User: The target is stress-induced-phosphoprotein 1 from Strongyloidea, possibly a single domain of it.

Target sequence: MTGENCIKRDPKFVKGYIRKGAVLTAMREWTKAKRAYEDALTIDPSNVEAIEGLRNCFCSNDEDPEKARERALEDPEVQAILRDLGMRLLLEQMSQDPGAVREHLQNPDIAAKLLKLREAGIIQMR

Starting nanobody, numbered sequentially along the chain: QVQLQESGGGLVQPGGSLRLSCAASGTDFDLFAAGWYRQAPGKERELVASIITTGNTFYAESVEGRFTISRDNVKNTLYLQMNSLKPEDTAMYYCRDFLDKSWGQGTQVTVSS

Here is the predicted structure of the unmutated complex.
Amino acid sequence: MTGENCIKRDPKFVKGYIRKGAVLTAMREWTKAKRAYEDALTIDPSNVEAIEGLRNCFCSNDEDPEKARERALEDPEVQAILRDLGMRLLLEQMSQDPGAVREHLQNPDIAAKLLKLREAGIIQMR
Amino acid sequence: QVQLQESGGGLVQPGGSLRLSCAASGTDFDLFAAGWYRQAPGKERELVASIITTGNTFYAESVEGRFTISRDNVKNTLYLQMNSLKPEDTAMYYCRDFLDKSWGQGTQVTVSS
């Protein structure tokens, strides 16, 4: 008697992957969330929570991440911001000293440009 | 005149490593927003990795964990370290400066036993 069912019936392993998938979905890390739900389905292929979680990942973001990154870098507004020598210096300053950016955020024009870059996924502001 | 010159391609076994380099010539280049693309025969050119300034990187899922993009500010050179190479990585690899909209002429990477 071959018992392939003994290992794959542990509901705690499946629930662990489902919780991981749900956390990653809330963080909008769709690729990692997809992998977590797929891991759950490897253990329990009929698991309803994992199937629904995976469906939500596809419905929420079906764009290829490579295409999304390329589109962001080719966006004319992003390009104009990244060509601006003042913005380039500011971005280099931010990478070396994140606290310095707060003074620049008081300028509405600079704040709008930084928000555009963050929305496009080009920078992270913490 | 700004030109991008790729180098470091070649023939390598599966599991092997290569380091690609992209040197920019000219007085006004800085590769502030740059990346690597690849094109396999009969396929579209695809983005493999990109870098902005010194720390904002992006990797295609198919290469994440195996490839590393980096930039040497002193030499104004872009690198792609490719580890654990697979036959599926066989392609012509191109360097791109997104702001100058410049492309290199490419360097061939062939992974076969």
């Amino acid at each position: 008697m071959t018992g392939e069912n003994c290992i794959k019936r542990d509901p705690k392993f499946v629930k662990g992957y489902i919780r991981k998938g749900a956390v990653l979905t809330a963080m909008r890390e769709w690729t990692k969330a997809k992998r977590a739900y797929e891991d759950a389905l490897t253990i329990d292929p009929s698991n309803v929570e994992a199937i629904e979680g995976l469906r939500n990942c596809f419905c929420s973001n079906d764009e290829d991440p490579e295409k999304a990154r390329e589109r962001a870098l080719e966006d004319p507004e992003v390009q104009a911001i990244l060509r601006d020598l003042g913005m380039r210096l500011l971005l280099e300053q931010m990478s070396q000293d994140p606290g310095a950016v707060r003074e620049h955020l008081q300028n509405p024009d600079i704040a709008a440009k930084l928000l555009k870059l963050r929305e496009a996924g080009i920078i992270q502001m913490r | 005149q700004v030109q991008l010159q790729e180098s470091g391609g070649g023939l390598v076994q599966p599991g092997g490593s290569l380091r690609l380099s992209c040197a920019a010539s000219g007085t006004d280049f800085d590769l502030f927003a740059a990346g690597w693309y690849r094109q396999a025969p009969g396929k579209e050119r695809e983005l493999v990795a990109s870098i902005i300034t010194t720390g904002n990187t992006f990797y295609a899922e198919s290469v994440e964990g195996r490839f590393t993009i980096s930039r040497d500010n002193v030499k104004n050179t872009l690198y792609l370290q490719m580890n654990s190479l697979k036959p599926e990585d066989t392609a012509m690899y191109y360097c791109r400066d997104f702001l100058d909209k410049s492309w290199g002429q490419g360097t061939q990477v062939t992974v076969s036993s």

Reply: Every structure and binding effect here is a computational judgment, drawn from how a prediction model rates the interface rather than from measurement.

User: The first round is Leu99Ser in the binder's CDR3. Leu99 rests against the target's Leu82 and Arg83, and its backbone hydrogen-bonds to Arg83. What happens?

Reply: Predicted binding is sharply reduced, and the starting design remains the incumbent. The variant has no reliable docked position, so its contacts are unknown. Serine is probably too small and polar to replace leucine's nonpolar bulk against this helix.

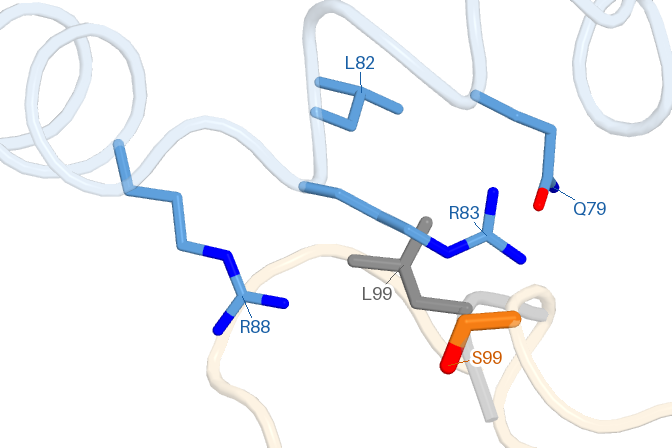
Leu99Ser overlaid on the earlier pose near target Gln79, Leu82, Arg83 and Arg88, with the old side chain gray, the new one orange and target residues blue. Here and below, any dashes link polar atoms that lie close in one sampled model; the description keeps to bonds found in a majority of the models.

User: What about Gly55Ser in CDR2, where the glycine has no consistent contact with the target?

Reply: It outperforms the incumbent in silico and takes its place. The new serine only grazes the target's Ser95, which hardly explains the gain. Replacing a flexible glycine may help steady the loop.

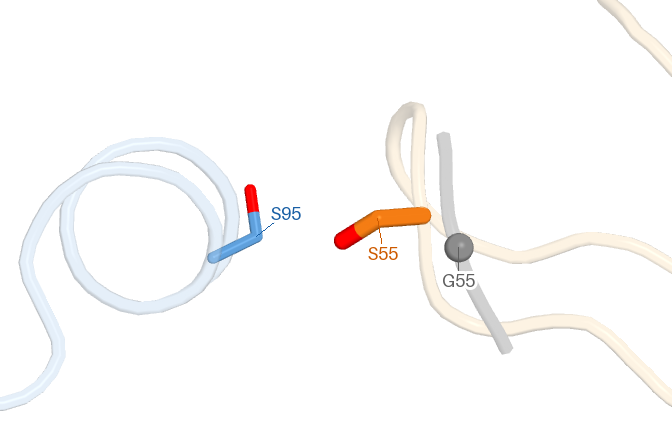
Gly55Ser beside target Ser95.

User: Also in CDR2, Ile52 nestles against the target's Leu73, Leu82 and Ile122. How does Ile52Asp fare?

Reply: It is expected to be a much weaker binder, and the mutation is dropped. No dependable pose emerges. Those target neighbors are all hydrophobic, so a carboxylate would likely give up its surrounding water without finding a partner.

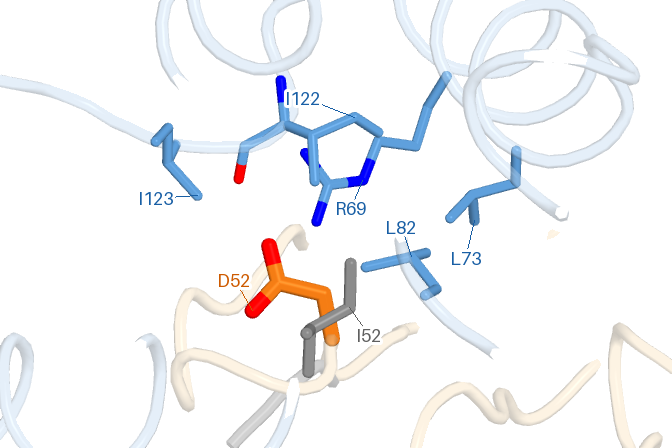
Ile52Asp overlaid on the earlier pose among target Arg69, Leu73, Leu82, Ile122 and Ile123.

User: Thr54, in the same loop, just brushes the target's Glu92 and Ser95. What does Thr54Asn do?

Reply: Predicted binding is essentially unchanged, so the incumbent keeps threonine. Asparagine makes no lasting contact with the target. Losing so light a touch apparently costs little in this design.

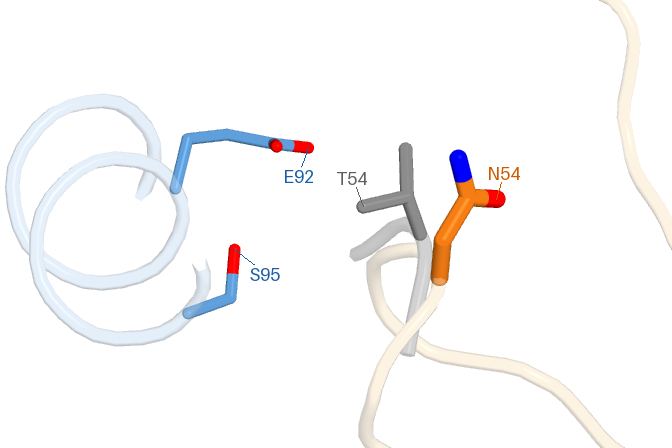
Thr54Asn near target Glu92 and Ser95.

User: And Ile52Val, at the binder position that meets the target's Leu73, Leu82 and Ile122?

Reply: Predicted affinity is higher, and this becomes the incumbent, carrying Ser55 with it. Valine retains only the contact with Ile122. Elsewhere, the binder's Phe32 now lies against the target's Glu92, its Asn56 leans on Ile122, and its Arg71 forms a salt bridge with Glu92. Valine keeps isoleucine's nonpolar, beta-branched character with one carbon fewer, which may let the surrounding surface settle closer.

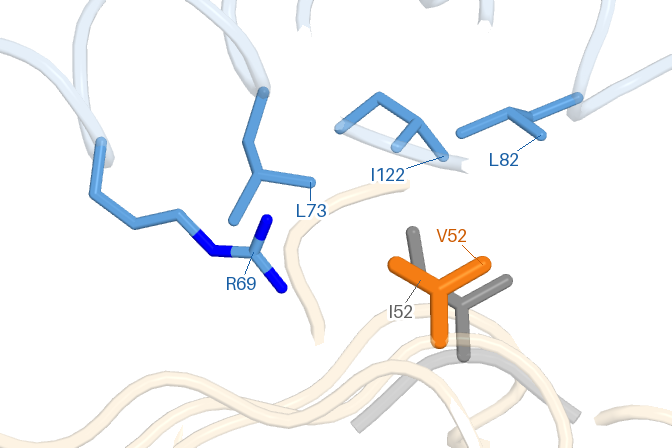
Ile52Val among target Arg69, Leu73, Leu82 and Ile122.

User: In CDR3, Phe98 sits on the target's Leu73 and makes a backbone hydrogen bond to Gln79. What comes of Phe98Ser?

Reply: Predicted binding stays about level, and Phe98 is kept. Serine preserves the backbone bond but loses Leu73, while the binder's Lys101 gains a salt bridge to the target's Glu74. The ring seems dispensable in this setting, perhaps because the new charge pair offsets its loss.

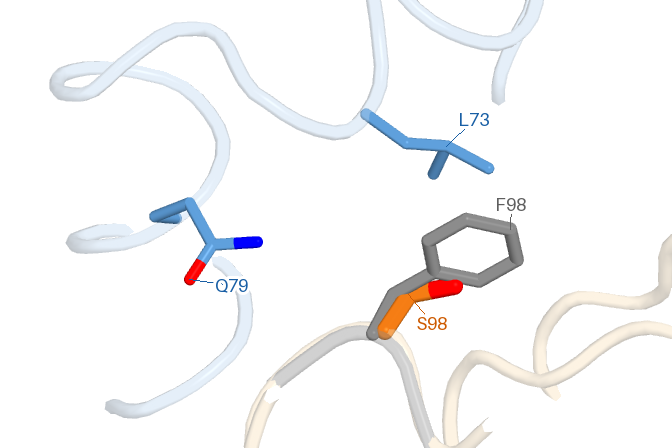
Phe98Ser beside target Leu73 and Gln79.

User: Phe58 in CDR2 covers the target's Pro65, Glu66 and Arg69. How does Phe58Asn compare?

Reply: It underperforms in silico and is set aside. Asparagine touches and hydrogen-bonds to Arg69 but gives up Pro65 and Glu66. The binder's Ser50 and Asn56 lose their own hydrogen bonds to Arg69, and Asn56 trades its bond to the target's Ile122 backbone for one to Gln124. Some new packing appears nearby, but a small amide probably cannot replace a broad ring spread across the start of this helix.

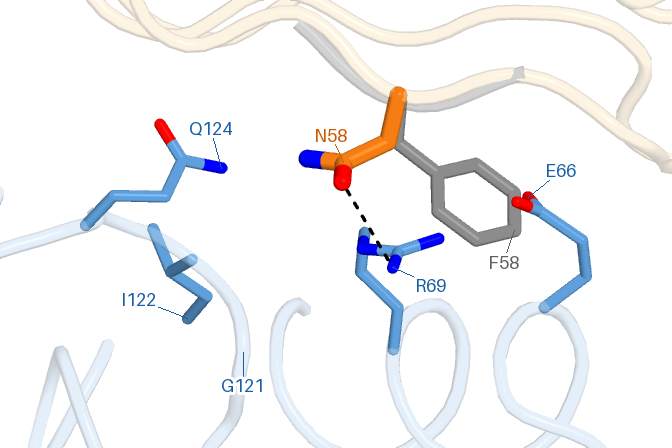
Phe58Asn with the old binder overlaid on the new pose, near target Glu66, Arg69, Gly121, Ile122 and Gln124.

User: The binder's Val52 is in contact with the target's Ile122. What about Val52Pro?

Reply: Predicted affinity is far lower, so valine stays. The variant cannot be placed on the target with confidence. Proline is close to valine in size, but it restricts the backbone and removes an amide hydrogen, which could distort CDR2.

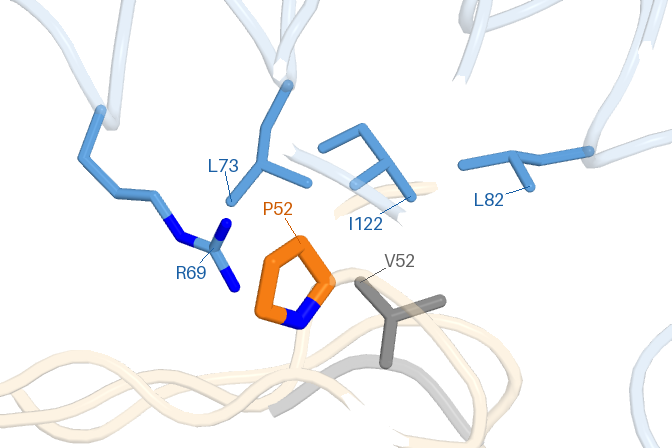
Val52Pro overlaid on the earlier pose among target Arg69, Leu73, Leu82 and Ile122.

User: Asn56 in CDR2 hydrogen-bonds to the target's Arg69 and to the backbone of Ile122, and also leans on Ile122. What does Asn56Phe do?

Reply: Predicted binding is improved, and Phe56 joins Val52 and Ser55 in the new incumbent. The ring gives up those contacts and lies against the target's Met94, Ser95 and Ile123. The binder's Arg96 also gains a salt bridge to Glu70, and its Lys101 is no longer close to the like-charged target Arg83, though Phe32 loses touch with Glu92. Covering the nonpolar methionine and isoleucine plausibly repays more than the lost hydrogen bonds, which water can replace.

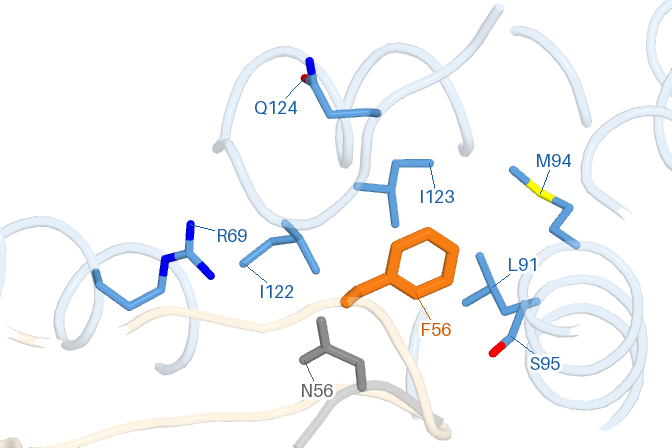
Asn56Phe near target Arg69, Leu91, Met94, Ser95, Ile122, Ile123 and Gln124.

User: The binder's Leu99 now touches the target's Gln79, Leu82 and Arg83, still with its backbone bond to Arg83. How does Leu99Glu fare?

Reply: Predicted binding is much weaker, and leucine is retained. Glutamate keeps its contacts with Arg83 and adds a salt bridge to Arg88, but loses Gln79 and Leu82. Farther off, the binder's Ser55 and Thr57 gain hydrogen bonds, its Phe58 slides from Pro65 and Glu66 toward Gly121, and its Asn73 loses a hydrogen bond to Glu92. Together with the serine result, this suggests that the site needs hydrophobic bulk against Leu82, even with arginines nearby.

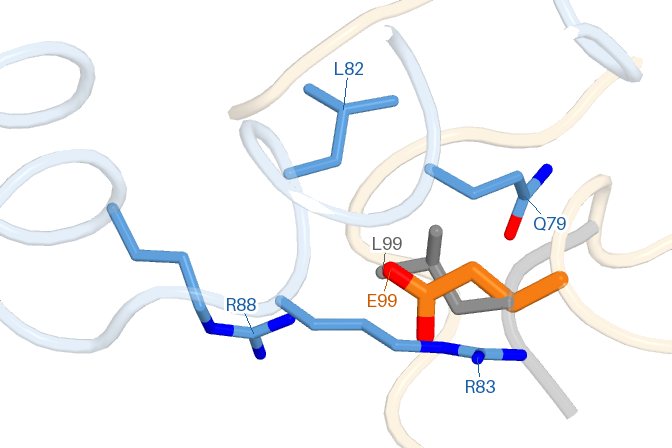
Leu99Glu among target Gln79, Leu82, Arg83 and Arg88.

User: Thr53 in CDR2 rests on the target's Leu91. What happens with Thr53Ile?

Reply: This variant is expected to be a weaker binder and is not carried forward. Isoleucine keeps Leu91 and reaches Glu92, which the binder's Phe32 also touches again. However, the binder's Phe56 loses Met94 and its Asn73 loses the bond to Glu92. The larger nonpolar group may crowd the glutamate and nudge the loop out of place.

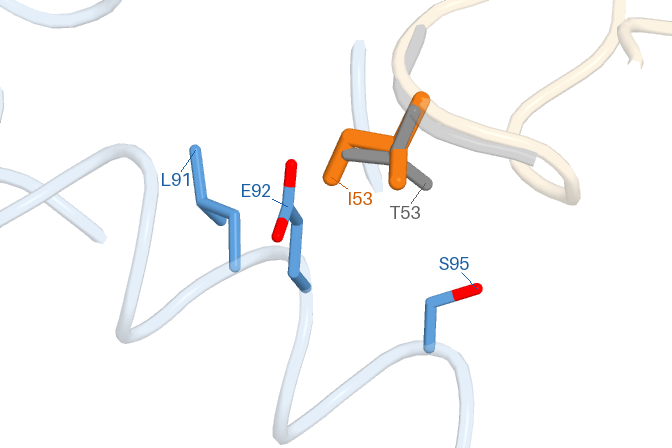
Thr53Ile beside target Leu91, Glu92 and Ser95.

User: What about Phe98Thr, where the binder's ring meets the target's Leu73 and the backbone bonds to Gln79?

Reply: Predicted affinity is lower, so phenylalanine remains. Threonine preserves both contacts, and the binder's Phe32 and Leu47 gain some packing. But the target's Glu70 loses its hydrogen bond with binder Tyr37 and its salt bridge with Arg96, and the Asn73 bond to Glu92 disappears. Since serine is tolerated in an earlier incumbent, these indirect losses seem a likelier cause than the missing ring itself.

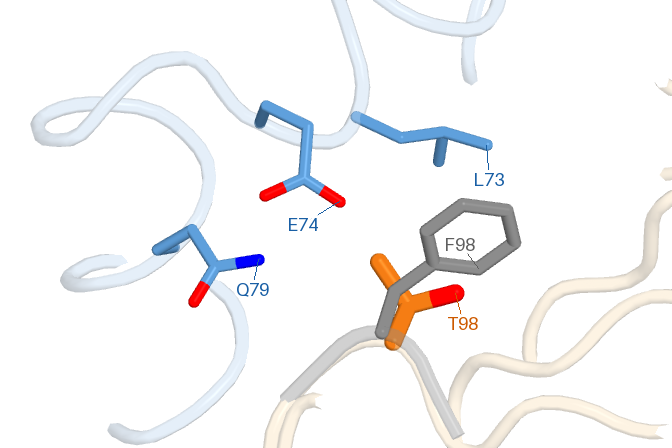
Phe98Thr near target Leu73, Glu74 and Gln79.

User: Arg96 in CDR3 forms salt bridges with the target's Glu70 and Glu74, and lies along Glu74. How does Arg96Asn do?

Reply: Predicted binding is reduced, and arginine stays. Asparagine finds no stable contact with the target. Being short and neutral, it presumably can neither reach the glutamates nor balance their charge.

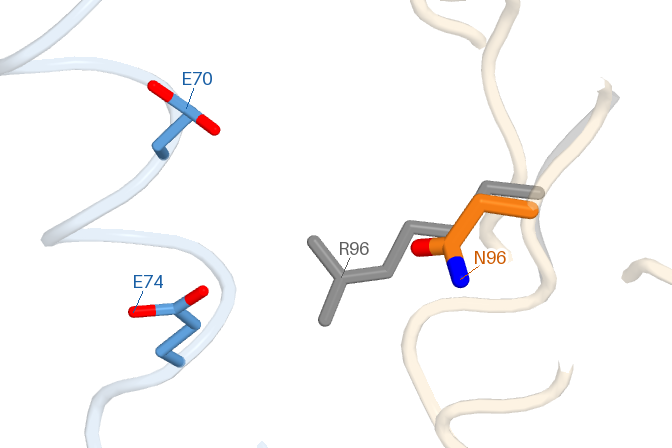
Arg96Asn facing target Glu70 and Glu74.

User: And Val52Leu, where the binder's valine touches the target's Ile122?

Reply: It underperforms by a wide margin in silico, leaving Val52 in place. Leucine contacts both Leu82 and Ile122, while the binder's Leu99 loses Gln79. Isoleucine has the same size and also reaches Leu82, so bulk alone seems an unlikely explanation. Leucine branches farther from the backbone, and that shape may fit poorly here.

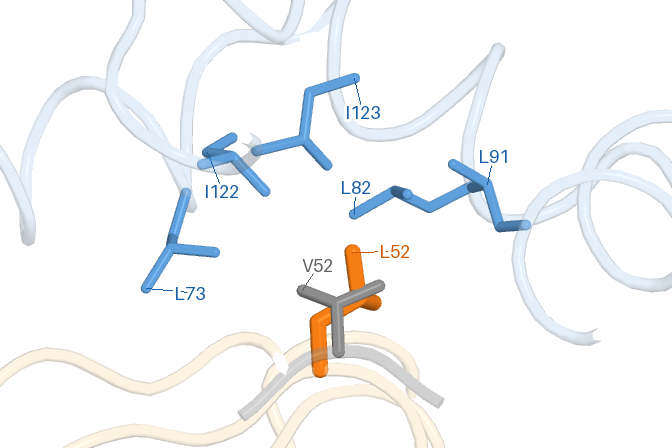
Val52Leu among target Leu73, Leu82, Leu91, Ile122 and Ile123.

User: What does Arg96Gln do, given that the binder's arginine pairs with the target's Glu70 and Glu74?

Reply: Predicted binding is far weaker, and the incumbent stands. Glutamine holds no steady contact either. The binder's Tyr37 and Asn73 also lose their hydrogen bonds to Glu70 and Glu92, despite added packing from Phe32 and Leu47. Both neutral amides fall short, which points to a need for positive charge, and the extra lost bonds may explain glutamine's larger drop.

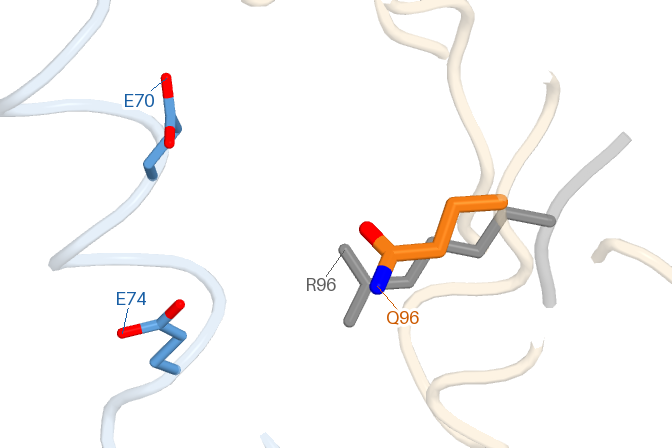
Arg96Gln facing target Glu70 and Glu74.

User: Ser50 in CDR2 makes only glancing contact with the target's Arg69 and Leu73. What comes of Ser50Leu?

Reply: Predicted affinity is much lower, and serine is kept. Leucine presses against both residues, and the binder's Phe58 gains Gly121 and Ile122. But its Leu47 shifts from Arg69 to Glu70, and its Thr54 and Ser55 lose their hydrogen bonds to the target's Ser95. The bigger side chain probably acts as a wedge, tilting the tip of CDR2 away.

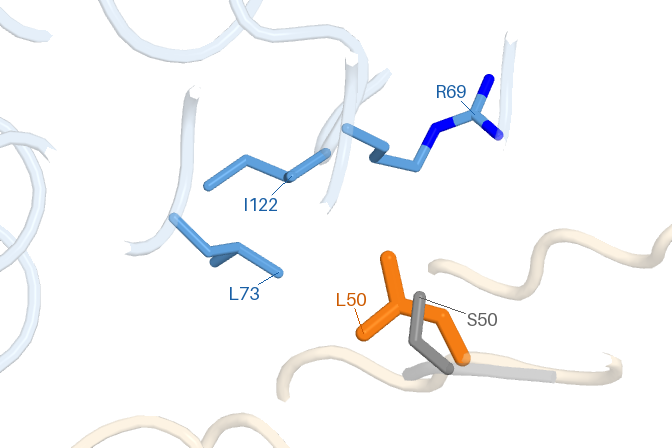
Ser50Leu near target Arg69, Leu73 and Ile122.

User: Which design comes out best overall?

Reply: The one combining Ile52Val, Gly55Ser and Asn56Phe. It is expected to be a much stronger binder than the start, and its interface is modelled with confidence.

Final sequence: QVQLQESGGGLVQPGGSLRLSCAASGTDFDLFAAGWYRQAPGKERELVASIVTTSFTFYAESVEGRFTISRDNVKNTLYLQMNSLKPEDTAMYYCRDFLDKSWGQGTQVTVSS

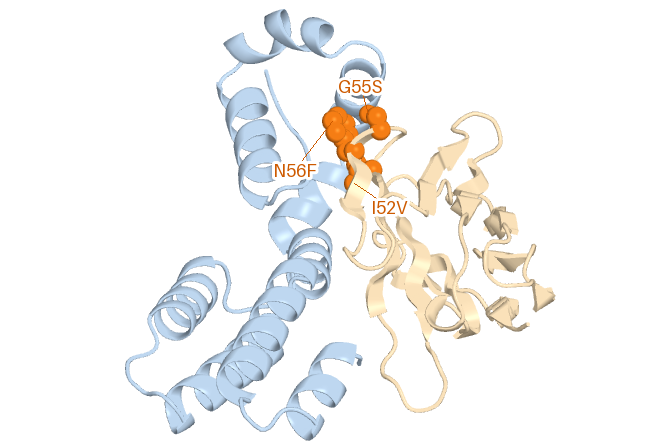
The whole final complex, with the target pale blue, the binder pale orange and the side chains that differ from the start as orange spheres.

User: So what does this target want from a binder?

Reply: The predictions favor well-fitted nonpolar contacts flanked by charge pairs. On the binder, that means a compact, beta-branched valine at 52 against target Ile122, an aromatic ring at 56 over Met94 and Ile123, another at 58 across Pro65, Glu66 and Arg69, and leucine at 99 against Leu82 and Arg83. Position 96 favors a long, positive side chain for Glu70 and Glu74.

Small polar residues suit binder positions 50, 53 and 55, and in the final model Thr54 and Ser55 hydrogen-bond to the target's Ser95. Position 54 tolerates asparagine and position 98 serine, though only in earlier incumbents. The binder's Asp30, Phe32, Tyr37, Glu44, Leu47, Ala60 and Asn73 also contact the target, but are untested.

The predictions argue against serine or glutamate at 99, aspartate, proline or leucine at 52, neutral amides at 58 or 96, threonine at 98, and extra nonpolar bulk at 50 or 53. A new contact at the mutated position is not enough, since several variants gain one while losing others across the interface.